Q: What is the target, and where does the binder sit?

A: It is the archaeal small ribosomal subunit protein uS4, possibly just one domain of it. The site is a mostly helical, arginine-rich surface with adjoining loops.

Q: Here is the target: MGDPRRLKKKFKSPNKLWDKTRLEEELRLIGEYGLRNKREIWRHKTYLSRIRQQGREIQAAPPQMQQEAIVNLIGRLHRLGILEDGQDTIDDVLNLKINHICNRRLQTFVYRKGLARSVNQARQLIVHKHVAIDGQVVDSPSHLVRKTEENLIDFAPGSPFHDPEHPLRQDNMDLVSNQDESSQESEATDE

And here is the starting minibinder, 87 residues long: DSAAADFFRFQLRRLEADPYGDEADSRFLLRLLDRYLALSSSDDAGSGADAAAVLRFALRQLRSFFELPAILREFADDDDRRRRRRR

Here is the predicted structure of the unmutated complex.
């Protein structure tokens, strides 16, 4: 099944400068968020595109239905945390960027909450079923975390890392390989 | 009509069962269903055209209500496919 993909790719990118810039941007996103490949980026771009399309469809609806539909769309995006407080217009939806989607990935939250020391470790913890939301294991790094779930992310009950004093929790920190070259010992002595 | 309402209720149940769905979409669709049923049962002239307009808009929204969760499901499918190959 590789032949059709090859043909589509060879249909030409007429602007080599824009192709290189796009590739560099995609590689930066892969590194920043710990994505596997460009396919994840394209799926997130597709999700963003569909959100924008829903906004356009609502703008074309009969006026008496528009207000309810706008409130519903904006409300959903707030519950997903894709829109911040104060962003409540269709223009705000149209200004969304792929970073707003990537910031909601479970992988990103596991890293930023300190359960992992890198986005790559965060992905490994998730795929090996060490992470749960509200006690339910979630093994998809690309799961989009809802606002109500942000404070329910923890190590899974069945994981050795669930016990904060379990010896394997210290081993997981060692498995990051770099304990932090900046010498975090001053913080440890403050304890 | 009964057939349209049954189809609409079926889609609502599908949406409510979707782990990638949003509960507010289900509530919004339910409000549209209630409005459709009220207009459909009315004897007023023009109520049938208004009911058709509500149904048409609900079907447009319903498309989005399912497409967005489907894309999220593709995220999970990609993650799961990698684990299956690793076995």
């Amino acid at each position: 099944m590789g032949d059709p993909r090859r043909l589509k790719k060879k249909f030409k990118s007429p602007n080599k400068l824009w192709d290189k810039t796009r590739l560099e941007e995609e590689l930066r996103l892969i590194g920043e968020y710990g994505l596997r490949n460009k396919r994840e980026i394209w799926r997130h771009k597709t999700y963003l595109s569909r959100i924008r399309q829903q906004g356009r469809e609502i703008q074309a609806a009969p006026p008496q239905m528009q207000q309810e539909a706008i409130v519903n769309l904006i409300g959903r995006l707030h519950r997903l945390g894709i829109l911040e407080d104060g962003q409540d217009t269709i223009d705000d939806v149209l200004n969304l960027k792929i970073n707003h989607i990537c910031n909601r990935r479970l992988q990103t939250f596991v890293y930023r909450k300190g359960l992992a020391r890198s986005v790559n470790q965060a992905r490994q913890l998730i795929v090996h079923k060490h992470v749960a939301i509200d006690g339910q294991v979630v093994d998809s790094p690309s799961h989009l975390v809802r606002k109500t779930e942000e404070n329910l992310i923890d190590f899974a009950p069945g994981s050795p890392f669930h016990d904060p004093e379990h010896p394997l929790r210290q081993d997981n920190m060692d498995l990051v390989s770099n304990q932090d070259e900046s010498s975090q010992e001053s913080e440890a002595t403050d304890e | 009509d009964s057939a349209a309402a049954d189809f609409f209720r079926f889609q609502l149940r599908r949406l409510e069962a979707d782990p990638y769905g949003d509960e507010a979409d289900s509530r919004f669709l339910l409000r549209l269903l209630d409005r459709y049923l009220a207009l459909s049962s009315s004897d007023d002239a023009g109520s049938g055209a208004d009911a058709a307009a509500v149904l048409r808009f609900a079907l447009r929204q319903l498309r989005s209500f399912f497409e967005l969760p489907a894309i999220l499901r593709e995220f999970a499918d990609d993650d799961d496919r990698r684990r299956r190959r690793r076995r």

How are its variants judged?

A: Each is compared with the incumbent, the best design so far. All structures and binding effects are computed, not measured.

Q: What is the verdict on F65L, E67Q and F75L together: tighter, looser or the same binding?

A: Tighter, by prediction, so this variant becomes the incumbent. All three replacements lie in binder helix 3. Q67 trades a salt bridge with target R50 for a hydrogen bond and packing against it. L75 rests on target R43, H44 and S142 as the phenylalanine does, though without the backbone hydrogen bond to S142, and position 65 only grazes the target either way. No single replacement can take the credit, and all three carry forward.

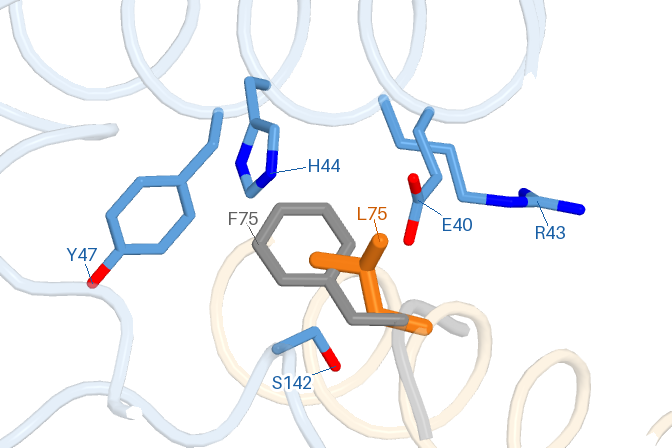
F75L beside target R43, H44 and S142, with the old side chain gray, the new one orange and target residues blue. Each close-up shows one of several predicted models, with close polar atoms joined by dashes; the text counts only contacts that most of the models share.

Q: Would L68N make a stronger or a weaker candidate?

A: Much weaker, the prediction says. Binder L68, in helix 3, lies against target Y47 and R50, whereas asparagine finds no lasting partner and the binder shifts. A polar amide probably suits the tyrosine ring and the arginine's hydrocarbon stem poorly.

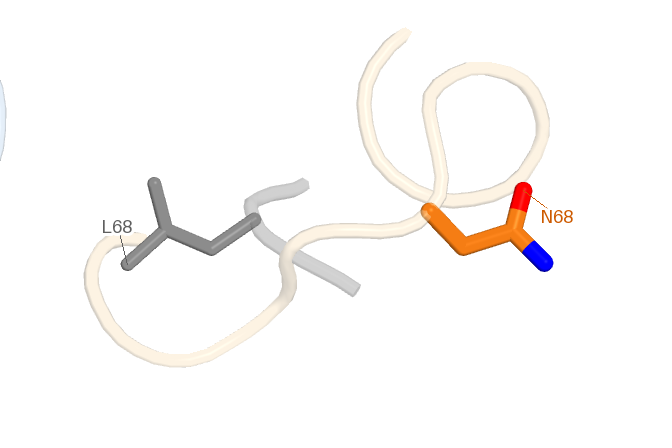
L68N, with the old binder superimposed on the new pose.

Q: Does E74V weaken or strengthen the association?

A: It is predicted to weaken it greatly. Binder E74, in helix 3, leans on target R43 and forms a salt bridge with it. Valine, short and uncharged, keeps no steady contact, which suggests that reach and charge matter here.

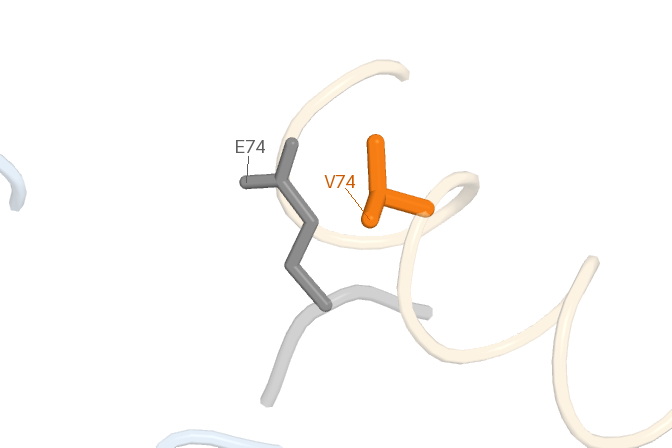
E74V, with the old binder superimposed on the new pose.

Q: Suppose L68T is present. Is this a poorer binder?

A: Yes, a far poorer one is expected. Threonine only brushes target Y47, R50 and R76, and binder E74 stops packing against target R43. This shorter, more polar side chain seems unable to fill the leucine's place.

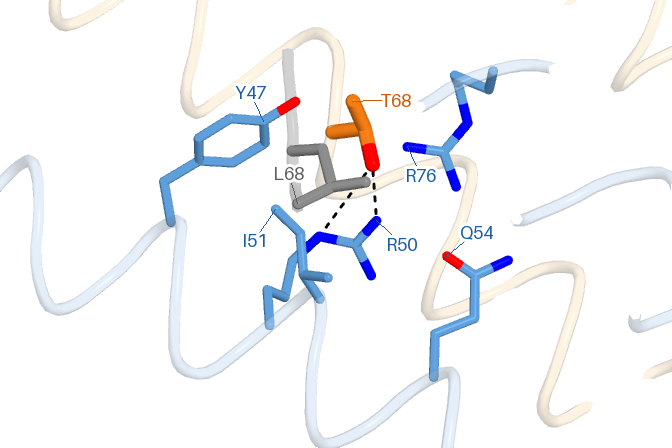
L68T among target Y47, R50 and R76.

Q: Tighter, looser or the same with D25N, L75V and R83K?

A: Far looser, as modelled. In binder helix 2, N25 keeps the hydrogen bond to target N72 but gives up the salt bridge and packing with R76. Binder V75 no longer reaches target H44, and K83, in a binder loop, loses the arginine's hold on target V127 and D139. Any of these losses could contribute.

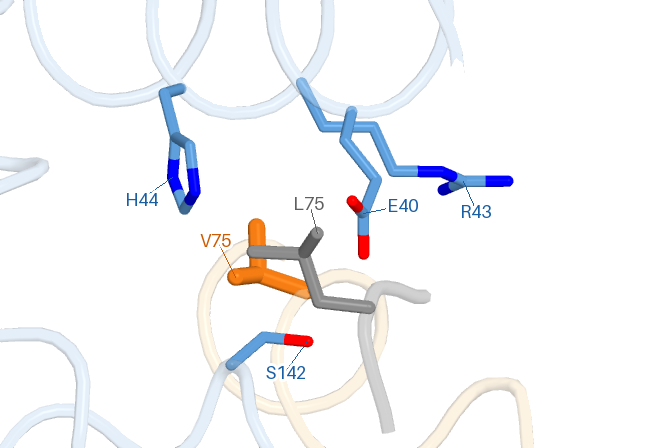
L75V near target E40, R43, H44 and S142.

Q: Is a variant with Q67W, L68H and L75S a stronger or a weaker candidate?

A: Much weaker, by prediction, and the pose moves. W67 lies against target T46 and R50 but lacks the glutamine's hydrogen bond. H68 merely skims target Y47 and R76, as S75 does E40 and R43. Losing the packing of both leucines is a plausible cause, though the replacements cannot be separated.

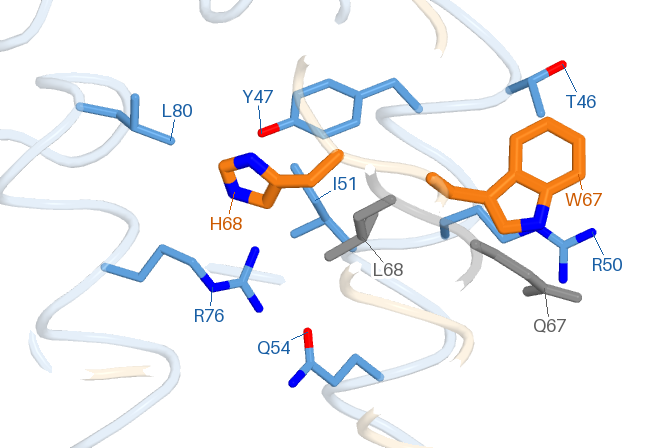
L68H and Q67W with target T46, Y47, R50 and R76.

Q: Does A53E weaken or strengthen the association?

A: Neither, as computed, so the incumbent stays. In binder helix 3, alanine grazes target P62 and glutamate packs against it. The new charge forms no salt bridge, and the added contact apparently counts for little.

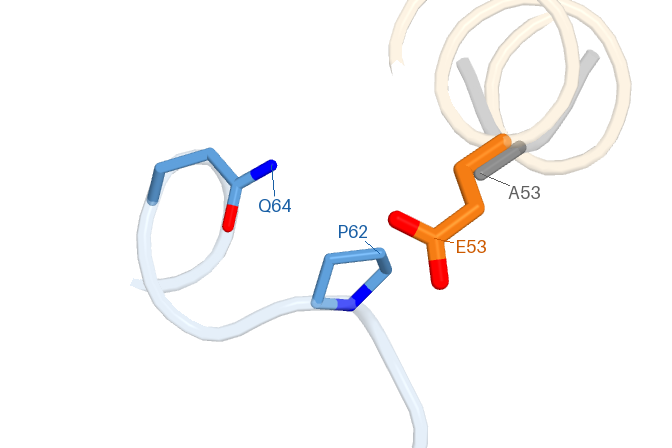
A53E beside target P62 and Q64.

Q: With R86L, would the binder be poorer?

A: No, it is predicted to be about as good, and the replacement is not kept. This binder loop arginine only brushes target Q124 and H128, and leucine makes no lasting contact, so there seems little to lose.

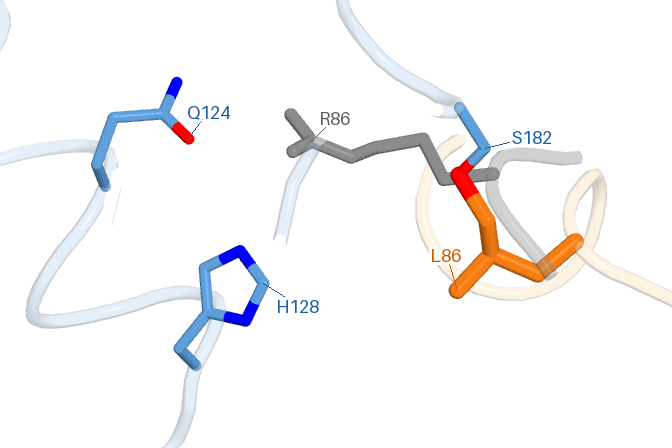
R86L near target Q124, H128 and S182.

Q: What is the verdict on R31Q, I71L and L75Q?

A: Looser binding is predicted. In binder helix 2, Q31 loses the arginine's salt bridge and packing with target E68. In helix 3, L71 keeps target T46 and Y47 but exchanges R43 for R50. Binder Q75 stays on target R43 and hydrogen-bonds to H44, but no longer packs against H44 or S142. The new contacts apparently do not repay the losses.

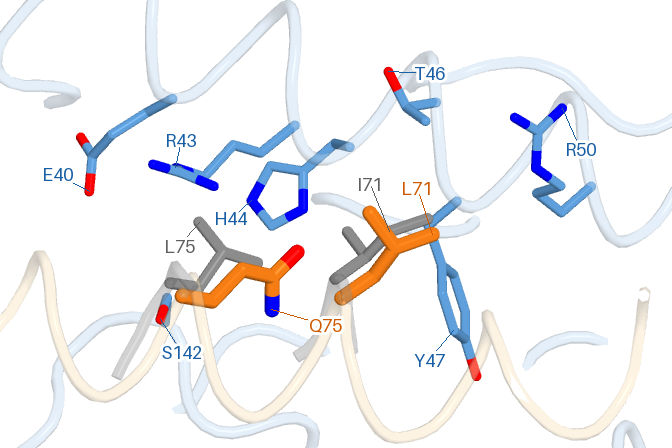
I71L and L75Q with target R43, H44, T46, Y47 and R50.

Q: Would A24M, F28Y and L72A give a stronger or a weaker candidate?

A: Much weaker, by prediction, with no reliable placement on the target. In the incumbent, helix 2 sets F28 against target E68, A69 and N72, while A24 grazes target N72 and R79. Binder L72, in helix 3, covers target Y47 and L144. Crowding or lost nonpolar packing could be responsible, but the new contacts are unknown.

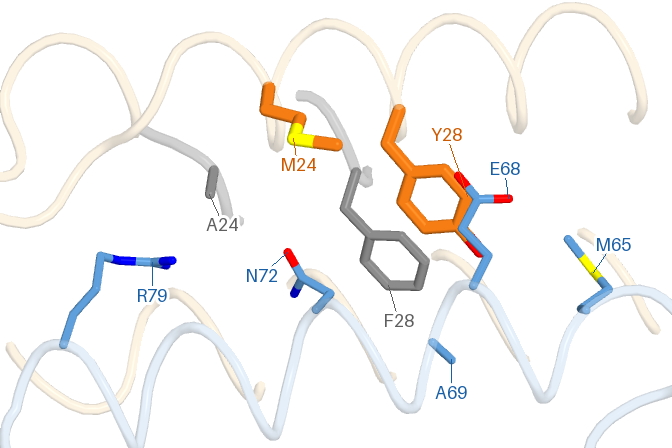
F28Y and A24M, overlaid on the earlier pose, near target E68, A69, N72 and R79.

Q: Do F28L, R35E and I71S weaken or strengthen the association?

A: They weaken it sharply in the prediction, and the pose is uncertain. Binder R35, in helix 2, touches target M65 and pairs with E68, which a glutamate might repel. The other replacements shrink side chains that pack against the target, so the blame cannot be assigned.

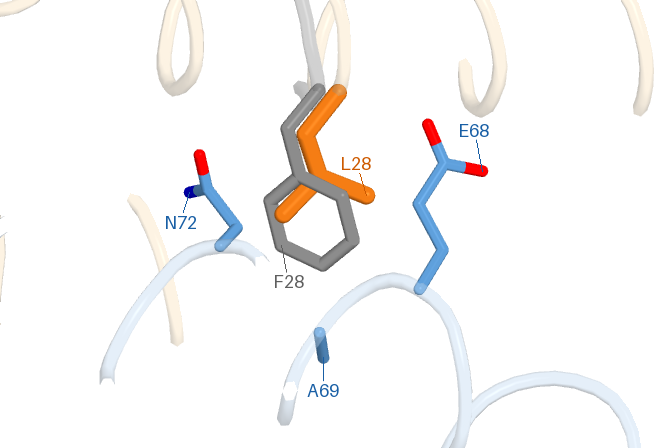
F28L with target E68, A69 and N72.

Q: Suppose the binder carries D79Y. Is it poorer?

A: Yes, it is expected to be far poorer. At the end of binder helix 3, D79 forms a salt bridge with target R36, hydrogen-bonds to S140 and S142, and nestles against S140 and P141. Tyrosine merely grazes target R43. A small carboxylate seems to fit this polar loop, despite target E40 nearby, where a bulky ring does not.

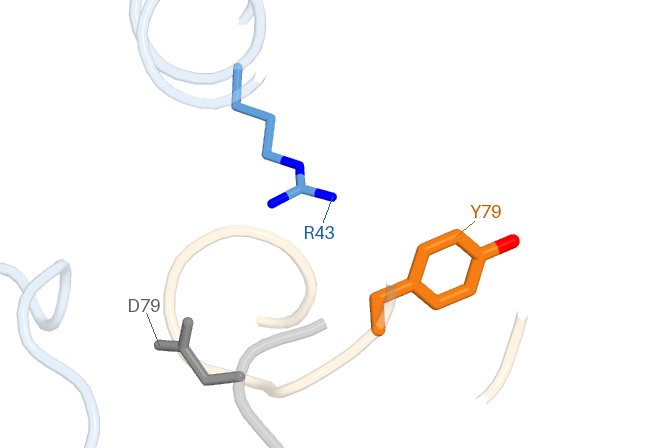
D79Y near target R43, with the old binder superimposed on the new pose.

Q: Tighter, looser or the same with F28L, Q67E and D79E?

A: Looser, as modelled. L28 keeps the phenylalanine's partners, and E67 regains the salt bridge to target R50 in place of a hydrogen bond and packing. E79 retains the hydrogen bonds to target S140 and S142 but loses the salt bridge with R36. Its extra length may be a cost, though this variant does not isolate it.

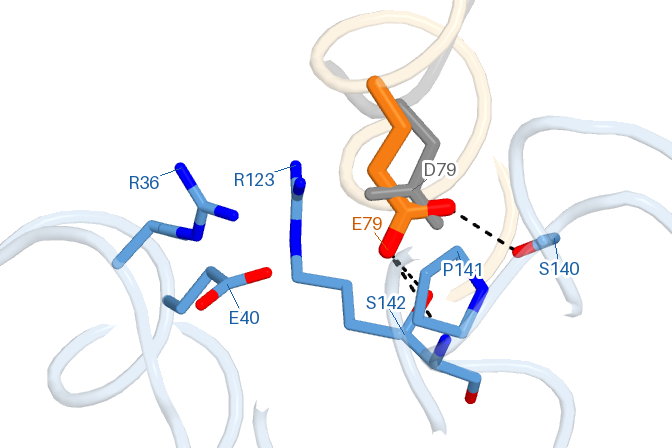
D79E among target R36, E40, S140, P141 and S142.

Q: Would E74Y be a stronger or a weaker candidate?

A: Much weaker, the prediction says. Tyrosine lies against target R39 and R43 and hydrogen-bonds to R39, but the salt bridge to R43 is gone. Binder D22 and D25 also stop packing on target R76. Taken with E74V, this suggests that the negative charge matters more than added contact.

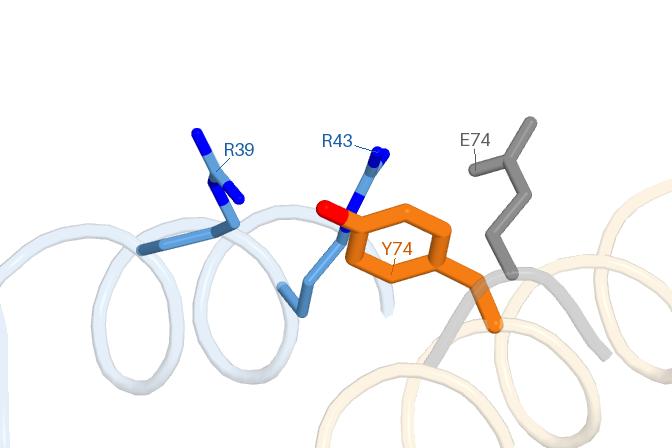
E74Y beside target R39 and R43.

Q: Does I71S alone weaken or strengthen the association?

A: It is computed to weaken it greatly, leaving no trustworthy pose. Binder I71 sits against target R43, T46 and Y47, a patch that serine is probably too small and polar to cover. This replacement could account for the earlier result with F28L and R35E, though it does not clear them.

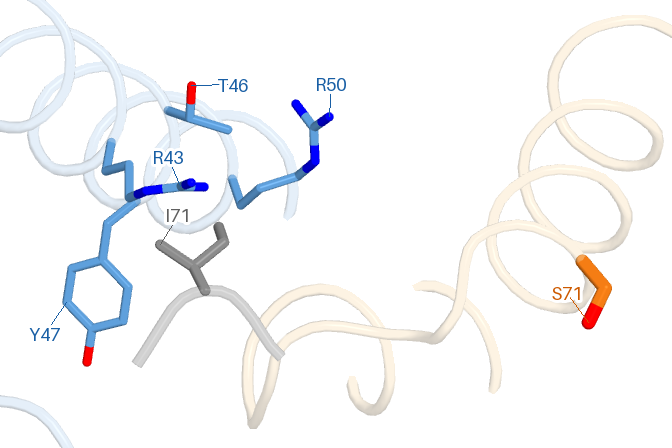
I71S, overlaid on the earlier pose, with target R43, T46, Y47 and R50.

Q: Would F28K make a poorer binder?

A: Yes, far poorer by prediction, and it cannot be placed with confidence. Although target E68 offers an opposite charge, lysine presumably cannot replace the nonpolar surface that phenylalanine lays over target E68, A69 and N72.

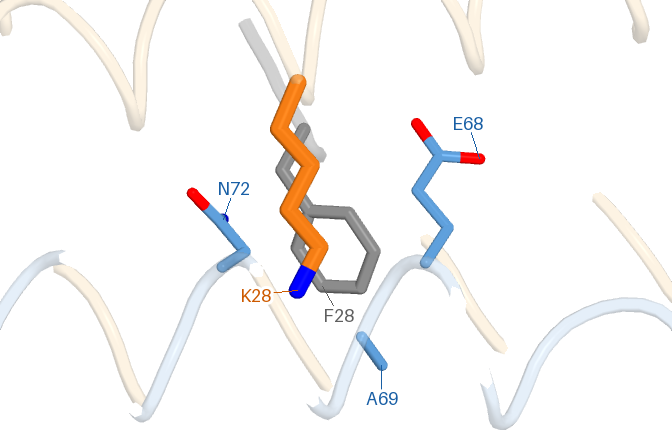
F28K with target E68, A69 and N72.

Q: What is the verdict on R35I, Q61N and D78S?

A: Far looser, as computed, with no dependable pose. In the incumbent, R35 forms a salt bridge with target E68, while in helix 3 Q61 hydrogen-bonds to target Q54 and binder D78 pairs with target R43. Removing the charges and shortening the amide may undo these links, but their separate effects are unknown.

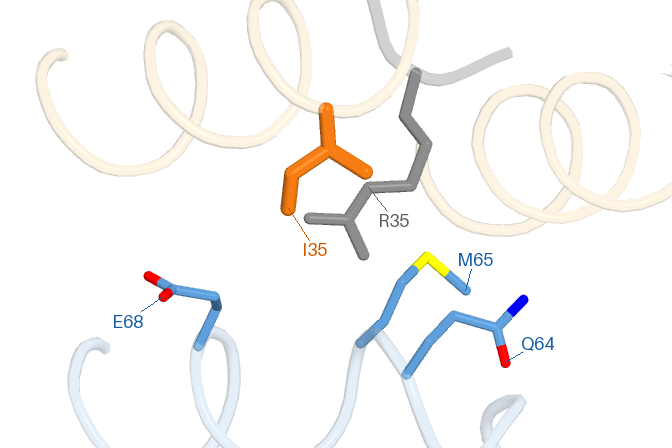
R35I near target Q64, M65 and E68.

Q: Would S64T be a stronger or a weaker candidate?

A: Stronger, by prediction, and it becomes the incumbent. In binder helix 3, serine hydrogen-bonds to target E57. Threonine keeps that bond and adds packing against target R50 and Q54, probably because it supplies a methyl group without giving up the hydroxyl.

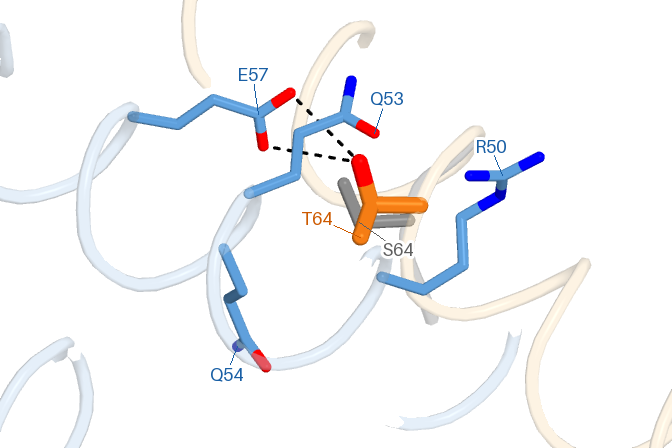
S64T among target R50, Q53, Q54 and E57.

Q: Which design is best overall?

A: The one carrying S64T, F65L, E67Q and F75L. It is predicted to bind better than the start, with a confidently modelled interface. Its sequence is: DSAAADFFRFQLRRLEADPYGDEADSRFLLRLLDRYLALSSSDDAGSGADAAAVLRFALRQLRTLFQLPAILRELADDDDRRRRRRR

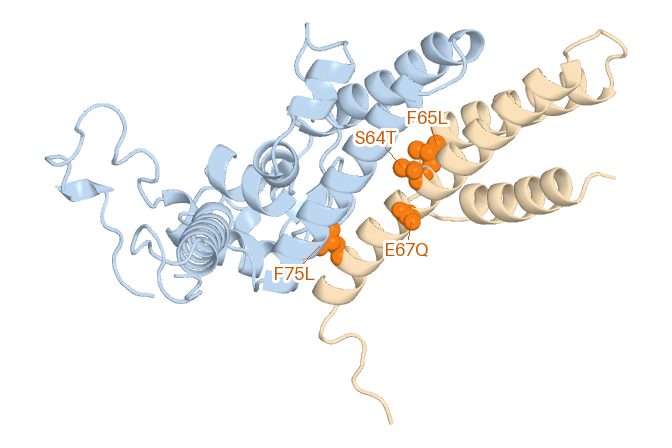
The final complex, with the target pale blue, the binder pale orange and side chains that differ from the start as orange spheres.

Q: What does this target want from a binder?

A: The predictions favor a nonpolar stripe on binder helix 3, with L68 and I71, alongside L72 and L75, covering the target helix from R43 to R50. Around it they favor an acidic E74 facing target R43, a compact D79 by target R36, S140 and S142, and T64, which both hydrogen-bonds and packs. On binder helix 2 they favor a nonpolar side chain such as F28. Support for binder D25, R31, R35, Q67, L72, L75 and D78 is less direct, since they change only in combination.

The predictions disfavor small or polar side chains at binder positions 68 and 71, lysine at 28, and trading the acids at 74 and 79 for uncharged bulk. Extra contact seems most useful within the main interface, when it preserves the interaction already there.